Side-chain choices for a nanobody against a C-type lectin domain

How does a binder grip a surface where acidic and other polar side chains lie beside an exposed aromatic ring? Polar groups give up water when an interface forms and need new partners in return, while a ring needs a neighbour of matching shape. This is the problem posed by a largely helical site on the target, a C-type lectin domain-containing protein from Boreoeutheria.

Target sequence: MVAEVDSRGSHQHHSSSREHSHEAICFVCNTCPEKWINFQRKCYYFGKGTKQWVHARYACEDMEGQLVSIHSLEEQDFLTKHASHTGSWIGLRNLDLKGEFVWVDGSHVDYSNWAPGEPTSRSQGEDCVMMRGSGHWNDAFCDRELGAWVCDRLATCTPPASEGSAESVGPDSRRGPDGRLPAPSAPLHS

Starting nanobody sequence: QVQLQESGGGLVQSGGSLRLSCAASRNISDFTIMGWYRQAPGNQRELVASIYDDGYTEYVDSVKGRFTISRDIAENTVYLQMNSLNPEDTAVYYCKGVLSLRYGAVSYWGKGTQVTVSS

Predicted starting complex, target first:
Amino acid sequence: MVAEVDSRGSHQHHSSSREHSHEAICFVCNTCPEKWINFQRKCYYFGKGTKQWVHARYACEDMEGQLVSIHSLEEQDFLTKHASHTGSWIGLRNLDLKGEFVWVDGSHVDYSNWAPGEPTSRSQGEDCVMMRGSGHWNDAFCDRELGAWVCDRLATCTPPASEGSAESVGPDSRRGPDGRLPAPSAPLHS
Amino acid sequence: QVQLQESGGGLVQSGGSLRLSCAASRNISDFTIMGWYRQAPGNQRELVASIYDDGYTEYVDSVKGRFTISRDIAENTVYLQMNSLNPEDTAVYYCKGVLSLRYGAVSYWGKGTQVTVSS
Repeated sequence: MVAEVDSRGSHQHHSSSREHSHEAICFVCNTCPEKWINFQRKCYYFGKGTKQWVHARYACEDMEGQLVSIHSLEEQDFLTKHASHTGSWIGLRNLDLKGEFVWVDGSHVDYSNWAPGEPTSRSQGEDCVMMRGSGHWNDAFCDRELGAWVCDRLATCTPPASEGSAESVGPDSRRGPDGRLPAPSAPLHS
Repeated sequence: QVQLQESGGGLVQSGGSLRLSCAASRNISDFTIMGWYRQAPGNQRELVASIYDDGYTEYVDSVKGRFTISRDIAENTVYLQMNSLNPEDTAVYYCKGVLSLRYGAVSYWGKGTQVTVSS
């Protein structure tokens, strides 16, 4: 509603109360699949079962997510409250050639929560990153087996009226009805 | 636009063998995960086998030692060799491919191919 750019000095301050609603649809981005937990605009899955880092990455991707990236203290606090006390794989790894840690989802590394003295690796091996039960991070060999890992994905946005389809961008690969998955029913009818 | 096309299903007697093929419309090396799932009437779709971009494979217990998943990048095809088939293997078999994206992953499914194992 406040899209009118009147030449008044307050046009940049179009009553902030109008940015999200009015007759336009106000989207809420906090819808998650079953067994995933929402925090802010993301969904998180707290996986259990013994896996090496790469296999934890695969498990997340198989659910159309990725190993978690962590970008704020608030996100870290949320993760600490929900994660396994025995340690969990997260989506940070060292690109051994340059010693640089990167998020596997490609997001910017703008937050860290290394435990004191971590990372300790100056070796030539690739290092992967785990989150301790305290929430602090340490590097570990990527072939170490941990009993937990954490995935994330973007939450689905829905209109406030909530009758629209709220699925994420990716198709619902686990729907069960095979005709709706990768090939809409049209090819099956022809 | 990713398409997966299964072939090689059919009717086979118990104890027989079949090889399923899944051809992809894009380079299969782009997928971090390729796999086979199956769905018998009245059941949910279940994993049969997966192959990862590092060559690691996984199988559901009921097919270990009998089924082998493999891929041929030059032929752009993923295979499921199914030996020692029994009637409980009867199902529609689906190929799945997973692409890793910047902020997640997306799955693609084939249309399925029927496998029927008679006694």

Residues are numbered sequentially along each chain, not by an antibody convention. All structures, and all verdicts on whether a substitution strengthens, weakens or preserves binding, come from computation rather than measurement. Each step modifies the running best, initially the starting nanobody, and is compared with it.

Step 1. What does S100→G do in the binder's CDR3? Result: Predicted affinity is lower, so serine stays. S100 hydrogen-bonds to target E61 and Q66, whereas the glycine variant cannot be placed reliably on the target. Glycine has no hydroxyl and makes a loop more flexible, and either difference could account for the loss.

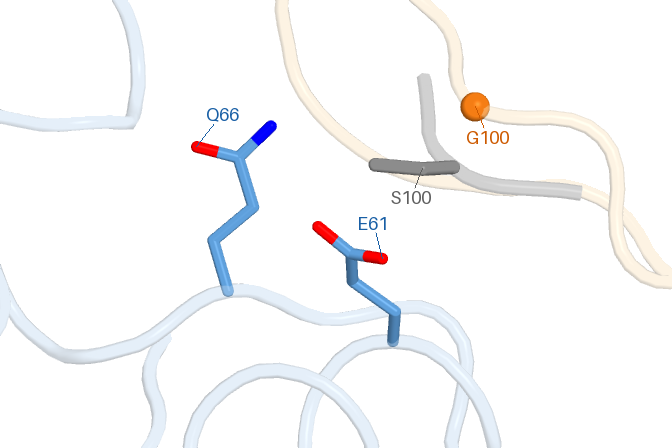
Binder S100→G is shown with the old side chain in gray, the new residue in orange and target E61 and Q66 in blue. In every panel, a dashed line is a polar contact in that particular model; the text goes by what most predictions agree on, which may be fewer bonds.

Step 2. How does I33→L fare in CDR1? Result: It lowers predicted affinity and is dropped. Binder I33 rests against target Y58, E61 and D62, but leucine yields no dependable model of the complex. The two side chains are alike in size and hydrophobicity, which suggests that the position of the branch matters here.

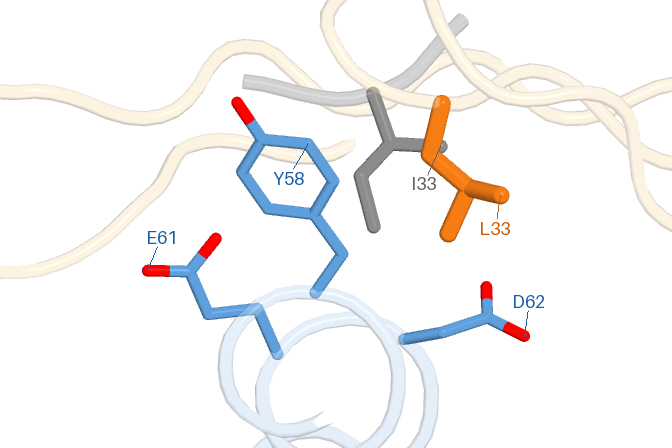
Binder I33→L appears with target Y58, E61 and D62.

Step 3. What follows from L101→Y in CDR3? Result: Predicted affinity is about the same, and leucine is retained. The binder shifts, yet either residue hydrogen-bonds to target Q66 through its backbone. A main-chain contact needs no particular side chain, which may explain the tolerance.

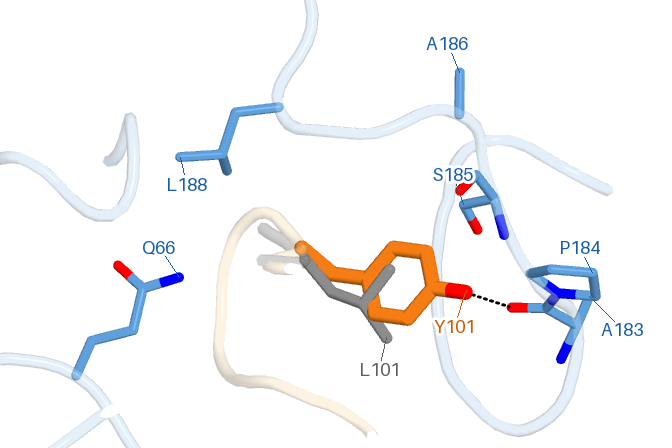
L101→Y is shown near target Q66 and A183 to A186, with the old binder laid onto the new pose.

Step 4. What is the effect of A105→S in CDR3? Result: The variant has lower predicted affinity and is set aside. Binder A105 lies against target E61 and E64. How the serine variant binds is uncertain, but a small nonpolar methyl group may suit this spot better than a hydroxyl that must shed water.

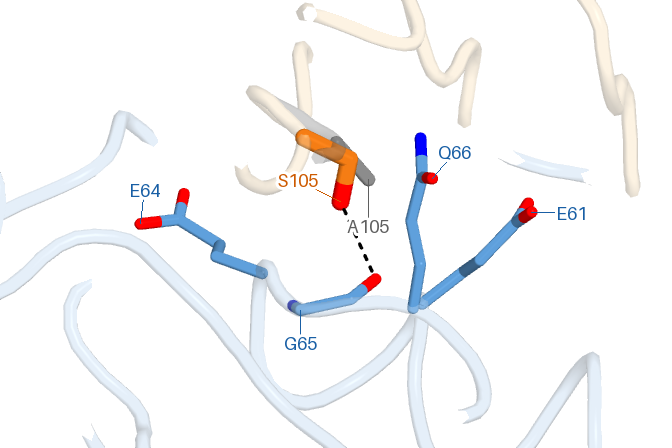
Binder A105→S is drawn with target E61, E64, G65 and Q66.

Step 5. How does the CDR3 pair V106→L/S107→T compare? Result: Predicted affinity is lower, and neither substitution is kept. Binder V106 only grazes target E64, while binder S107 sits against that glutamate and hydrogen-bonds to it through backbone and side chain. The variant has no trustworthy placement. Added bulk may crowd the loop, but neither substitution can be singled out.

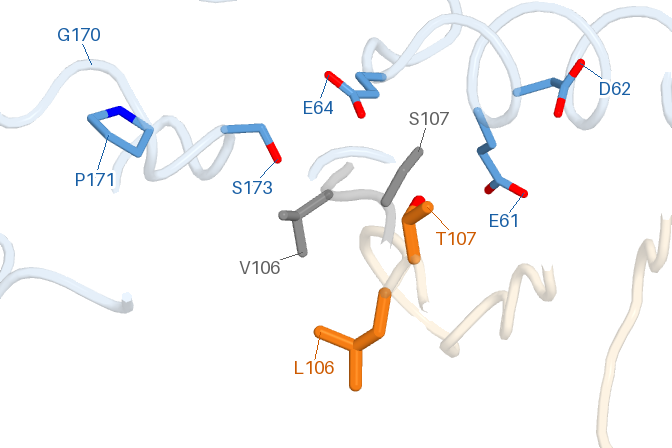
Binder V106→L/S107→T is shown near target residues including E61, D62 and E64.

Step 6. What happens with the charge reversal D54→K in CDR2? Result: Predicted affinity is higher, and this variant becomes the running best. Binder D54 lies against target Y58 and hydrogen-bonds to it through backbone and side chain. In the shifted complex, lysine merely brushes that tyrosine, so the contacts do not explain the gain. One possibility is that a positive charge better complements a site rich in carboxylates.

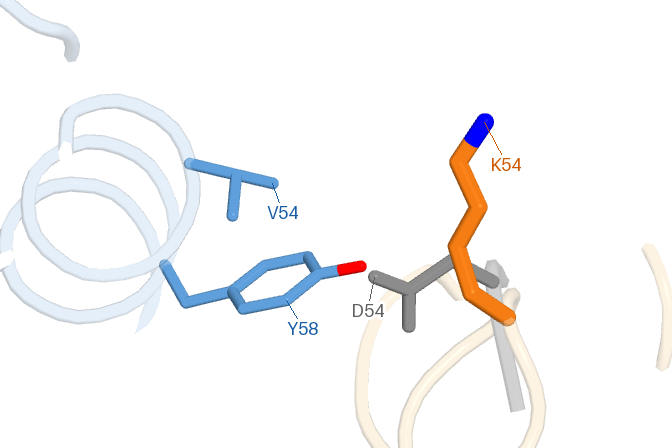
Binder D54→K appears beside target V54 and Y58.

Step 7. What does S100→T do in CDR3? Result: Predicted affinity is far lower, so serine remains. Threonine has a hydroxyl that could in principle take over serine's hydrogen bonds to target E61 and Q66, yet no reliable complex emerges. Together with step 1, this suggests that the position needs both a hydroxyl and a compact, unbranched shape.

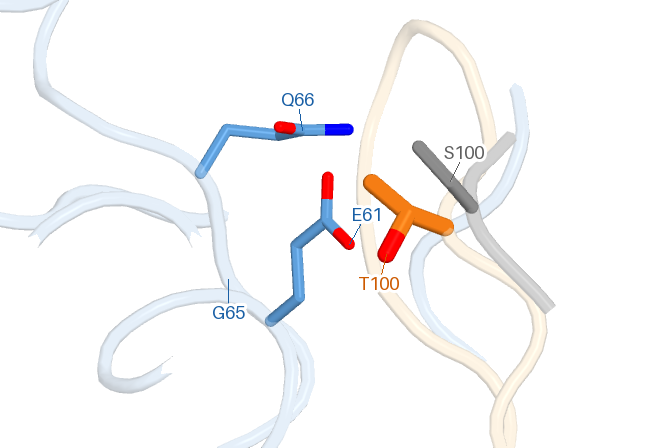
S100→T is shown with target E61, G65 and Q66, the variant laid onto the earlier design's pose.

Step 8. How does K96→R fare in CDR3? Result: Predicted affinity is far higher, and arginine joins K54 in the running best. Binder K96 forms a salt bridge with target D62; arginine keeps it and also hydrogen-bonds to that residue's backbone. As the binder resettles, its K54 meets target V54 and its Y56 meets target Y58, while its S107 loses a backbone hydrogen bond to target E64. Arginine's broad guanidinium group may hold the aspartate in a geometry that also seats CDR2 better.

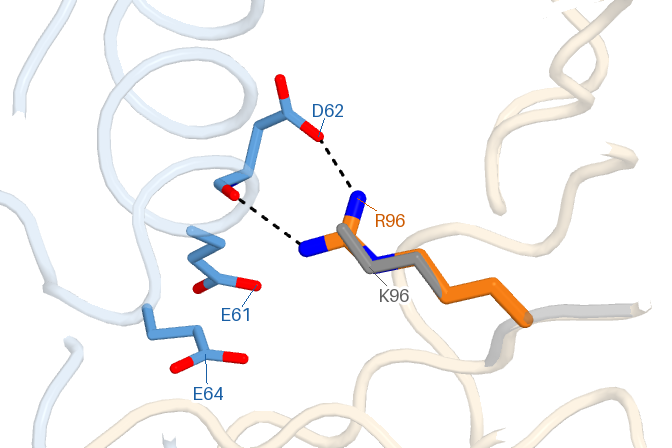
K96→R is shown with target E61, D62 and E64, the old binder laid onto the new pose.

Step 9. What comes of D53→E in CDR2? Result: The substitution gives far lower predicted affinity and is discarded. Binder D53 hydrogen-bonds to target Y58; glutamate instead leans on that ring and forms a salt bridge with target R57. The binder moves, bringing its Y103 against target L154, but its T32 and Y56 lose their packing with target Y58 and its K54 leaves target V54. The longer side chain seems to gain an ion pair at the expense of the surrounding fit.

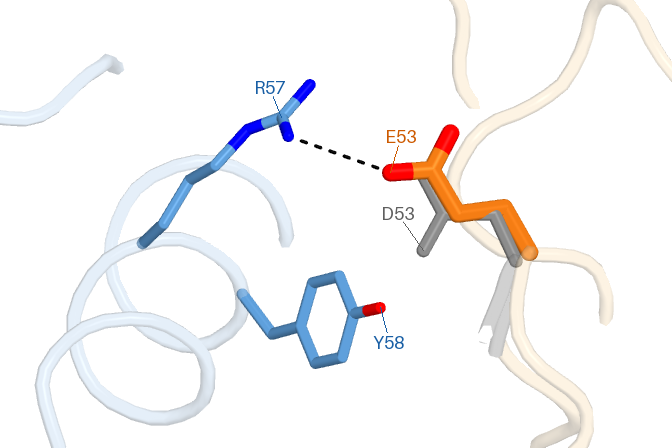
Binder D53→E is drawn with target R57 and Y58.

Step 10. What is the outcome of R96→K/S107→A in CDR3? Result: Predicted affinity is far lower, and the running best stands. Lysine makes the same kinds of contact with target D62 as arginine. Alanine stays against target E64, with a backbone hydrogen bond replacing that of the serine side chain. In the shifted complex, binder I33 gains packing with target Y58, while binder T32, K54 and Y56 lose theirs with target Y58, V54 and H55, respectively. Step 8 makes the removal of arginine a likely contributor, but alanine's share is unknown.

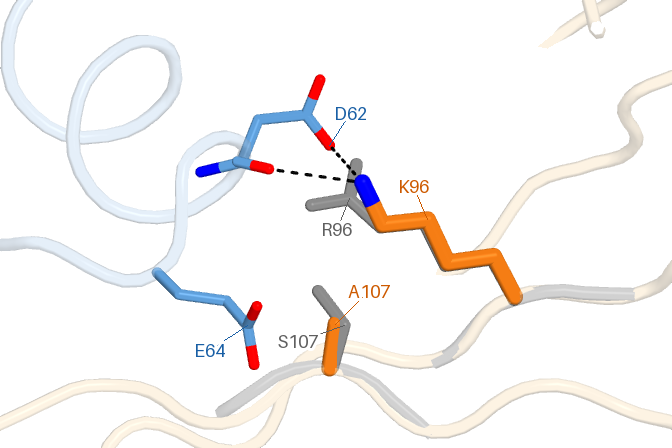
R96→K/S107→A is shown with target D62 and E64, the old binder laid onto the new pose.

Step 11. How does G104→K/A105→G fare in CDR3? Result: The pair is rejected, with far lower predicted affinity. Binder G104 makes a backbone hydrogen bond to target Q66, and binder A105 nestles against target E61 and E64. The variant's binding arrangement is unresolved. Moving the glycine could reshape the loop, and losing the methyl group could loosen packing, but these effects cannot be separated.

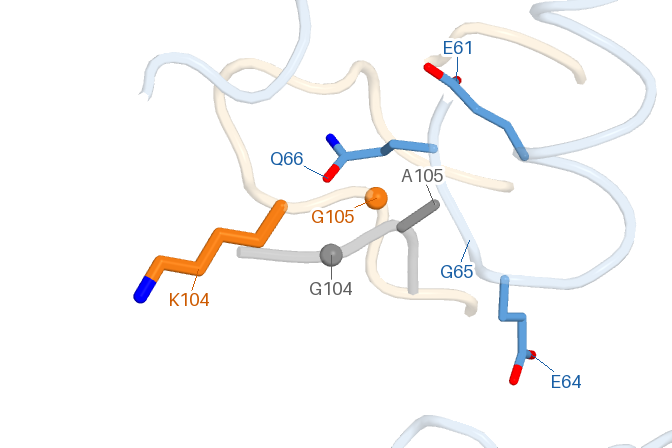
G104→K/A105→G is shown with target E61, E64, G65 and Q66, the variant laid onto the earlier design's pose.

Step 12. What does Y56→T do in CDR2? Result: Predicted affinity is essentially unchanged, and tyrosine stays. Binder Y56 rests on target H55 and Y58, whereas threonine makes no lasting contact once the binder shifts. Either the ring contributes little or the repositioning compensates for its loss.

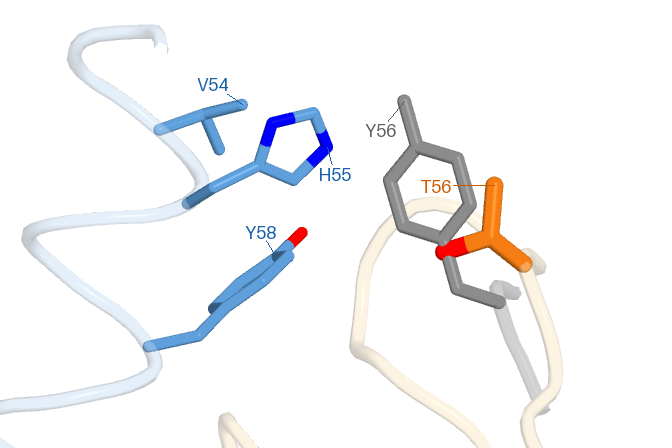
Binder Y56→T appears with target V54, H55 and Y58.

Step 13. What follows from D30→E/A105→S, in CDR1 and CDR3? Result: Predicted affinity is lower, so neither is carried forward. Binder position 30 has no persistent target contact with either acid. Serine at 105 keeps alanine's packing with target E61 and E64 and adds a hydrogen bond to the E61 backbone, but the binder shifts and its V98 loses contact with that glutamate. Step 4 points to serine as the likelier cause, suggesting that an added hydrogen bond need not repay disturbed packing.

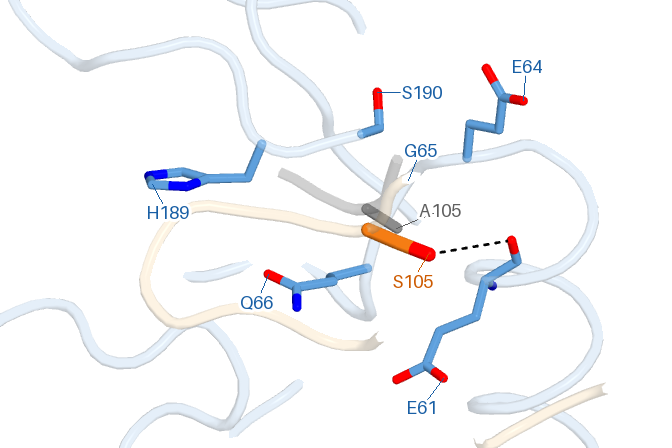
Binder A105→S is shown near target residues including E61, E64, G65 and Q66.

Step 14. What is the effect of Y52→R in CDR2? Result: Predicted affinity is far lower, and tyrosine is kept. Binder Y52 lies against target Y58, while the arginine variant cannot be positioned with confidence. A flexible, charged side chain is probably a poor replacement for this contact between aromatic residues.

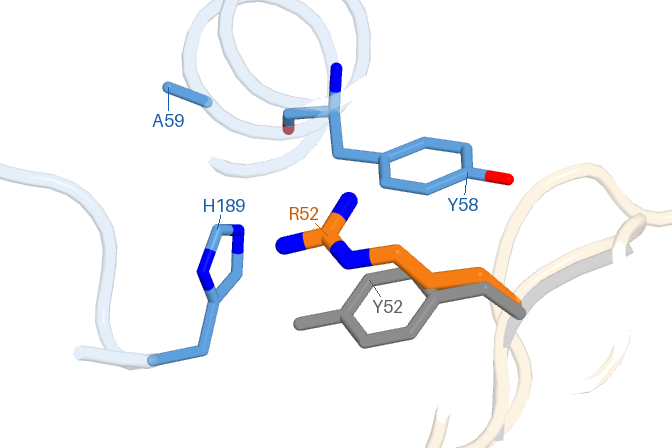
Y52→R is shown with target Y58, A59 and H189, the variant laid onto the earlier design's pose.

Step 15. How does V106→A compare in CDR3? Result: Predicted affinity stays about level, and valine remains. Binder V106 has no stable target contact, and alanine only skims target E64. With a shift of the binder, its Y103 reaches target L154 and the backbones of its A105 and S107 hydrogen-bond to target E64. These extra contacts bring no clear predicted benefit.

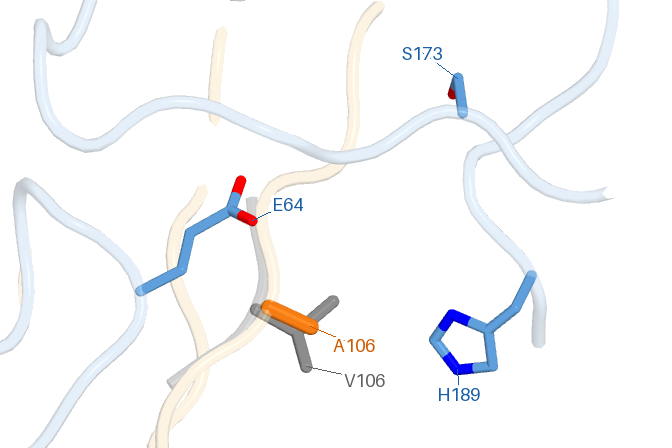
Binder V106→A is drawn with target E64, S173 and H189.

Step 16. What happens with K54→T in CDR2? Result: Threonine gives lower predicted affinity, so lysine stays. Binder K54 lies against target V54 and makes a backbone hydrogen bond to target Y58. Threonine bonds to that tyrosine through its side chain but lacks the valine contact, and binder Y56 slips off target Y58. Since aspartate also trails lysine, length, positive charge or both may matter more here than a side-chain hydrogen bond.

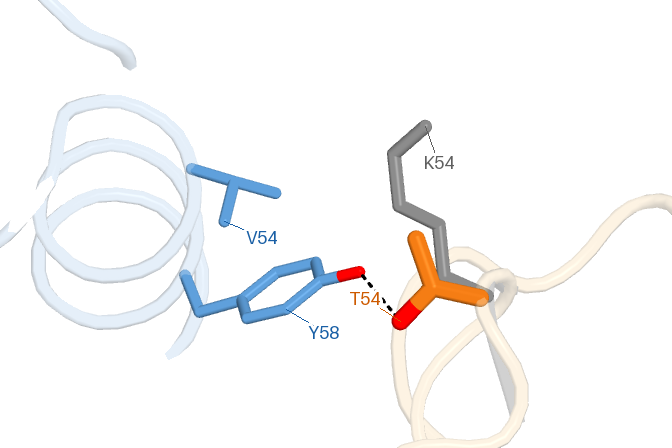
Binder K54→T appears beside target V54 and Y58.

Step 17. What comes of T32→S/G104→R, in CDR1 and CDR3? Result: Predicted affinity is higher, and both enter the running best. Serine keeps threonine's hydrogen bond to target E61 but gives up its packing with target Y58 and E61. Arginine preserves glycine's backbone hydrogen bond to target Q66. The binder shifts, and its I33 and K54 settle against target Y58. The smaller serine may make room for this, and arginine may complement the acidic site, but neither is tested alone.

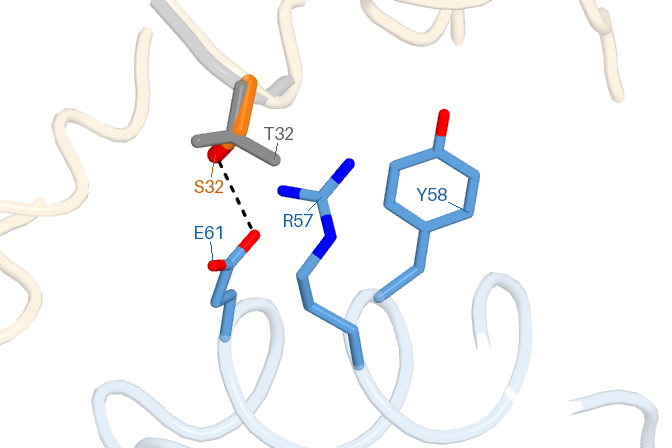
Binder T32→S is drawn with target R57, Y58 and E61.

The best design overall carries T32→S/D54→K/K96→R/G104→R. Its predicted affinity is far higher than that of the starting nanobody, and its interface is modelled with confidence.

Final nanobody sequence: QVQLQESGGGLVQSGGSLRLSCAASRNISDFSIMGWYRQAPGNQRELVASIYDKGYTEYVDSVKGRFTISRDIAENTVYLQMNSLNPEDTAVYYCRGVLSLRYRAVSYWGKGTQVTVSS

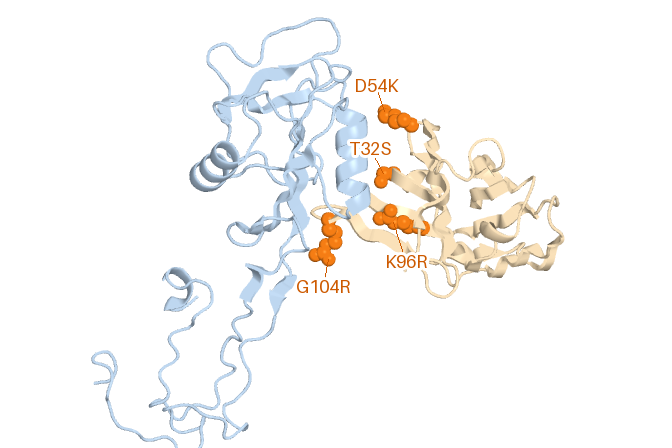
The whole final complex is shown with the target in pale blue, the binder in pale orange and the side chains that differ from the start as orange spheres.

What does this target want from a binder? Along target E61, D62, E64 and Q66, the predictions favor positive charge and small, closely fitting side chains. On the binder, that means arginine at 96 to pair with the aspartate, serine at 100 for hydrogen bonding and alanine at 105 for packing. Binder V98 and S107 add contacts with target E61 and E64, respectively. Serine at 32 and arginine at 104 are favored as a pair, and in the final model binder R102 and Y103 also reach the target loop from D105 to S107.

Around target Y58, the predictions favor isoleucine at binder position 33, tyrosine at 52, the short aspartate at 53, which in the final model also pairs with target R57, and lysine at 54, which reaches target V54. Binder positions 56, 101 and 106 tolerate the single substitutions tried.

The predictions argue against glycine or threonine at binder position 100, leucine at 33, arginine at 52, glutamate at 53, short polar residues at 54 and serine at 105. Several of these substitutions look conservative, and some add a hydrogen bond or salt bridge, so a new polar contact appears worthwhile only when the neighbouring packing survives.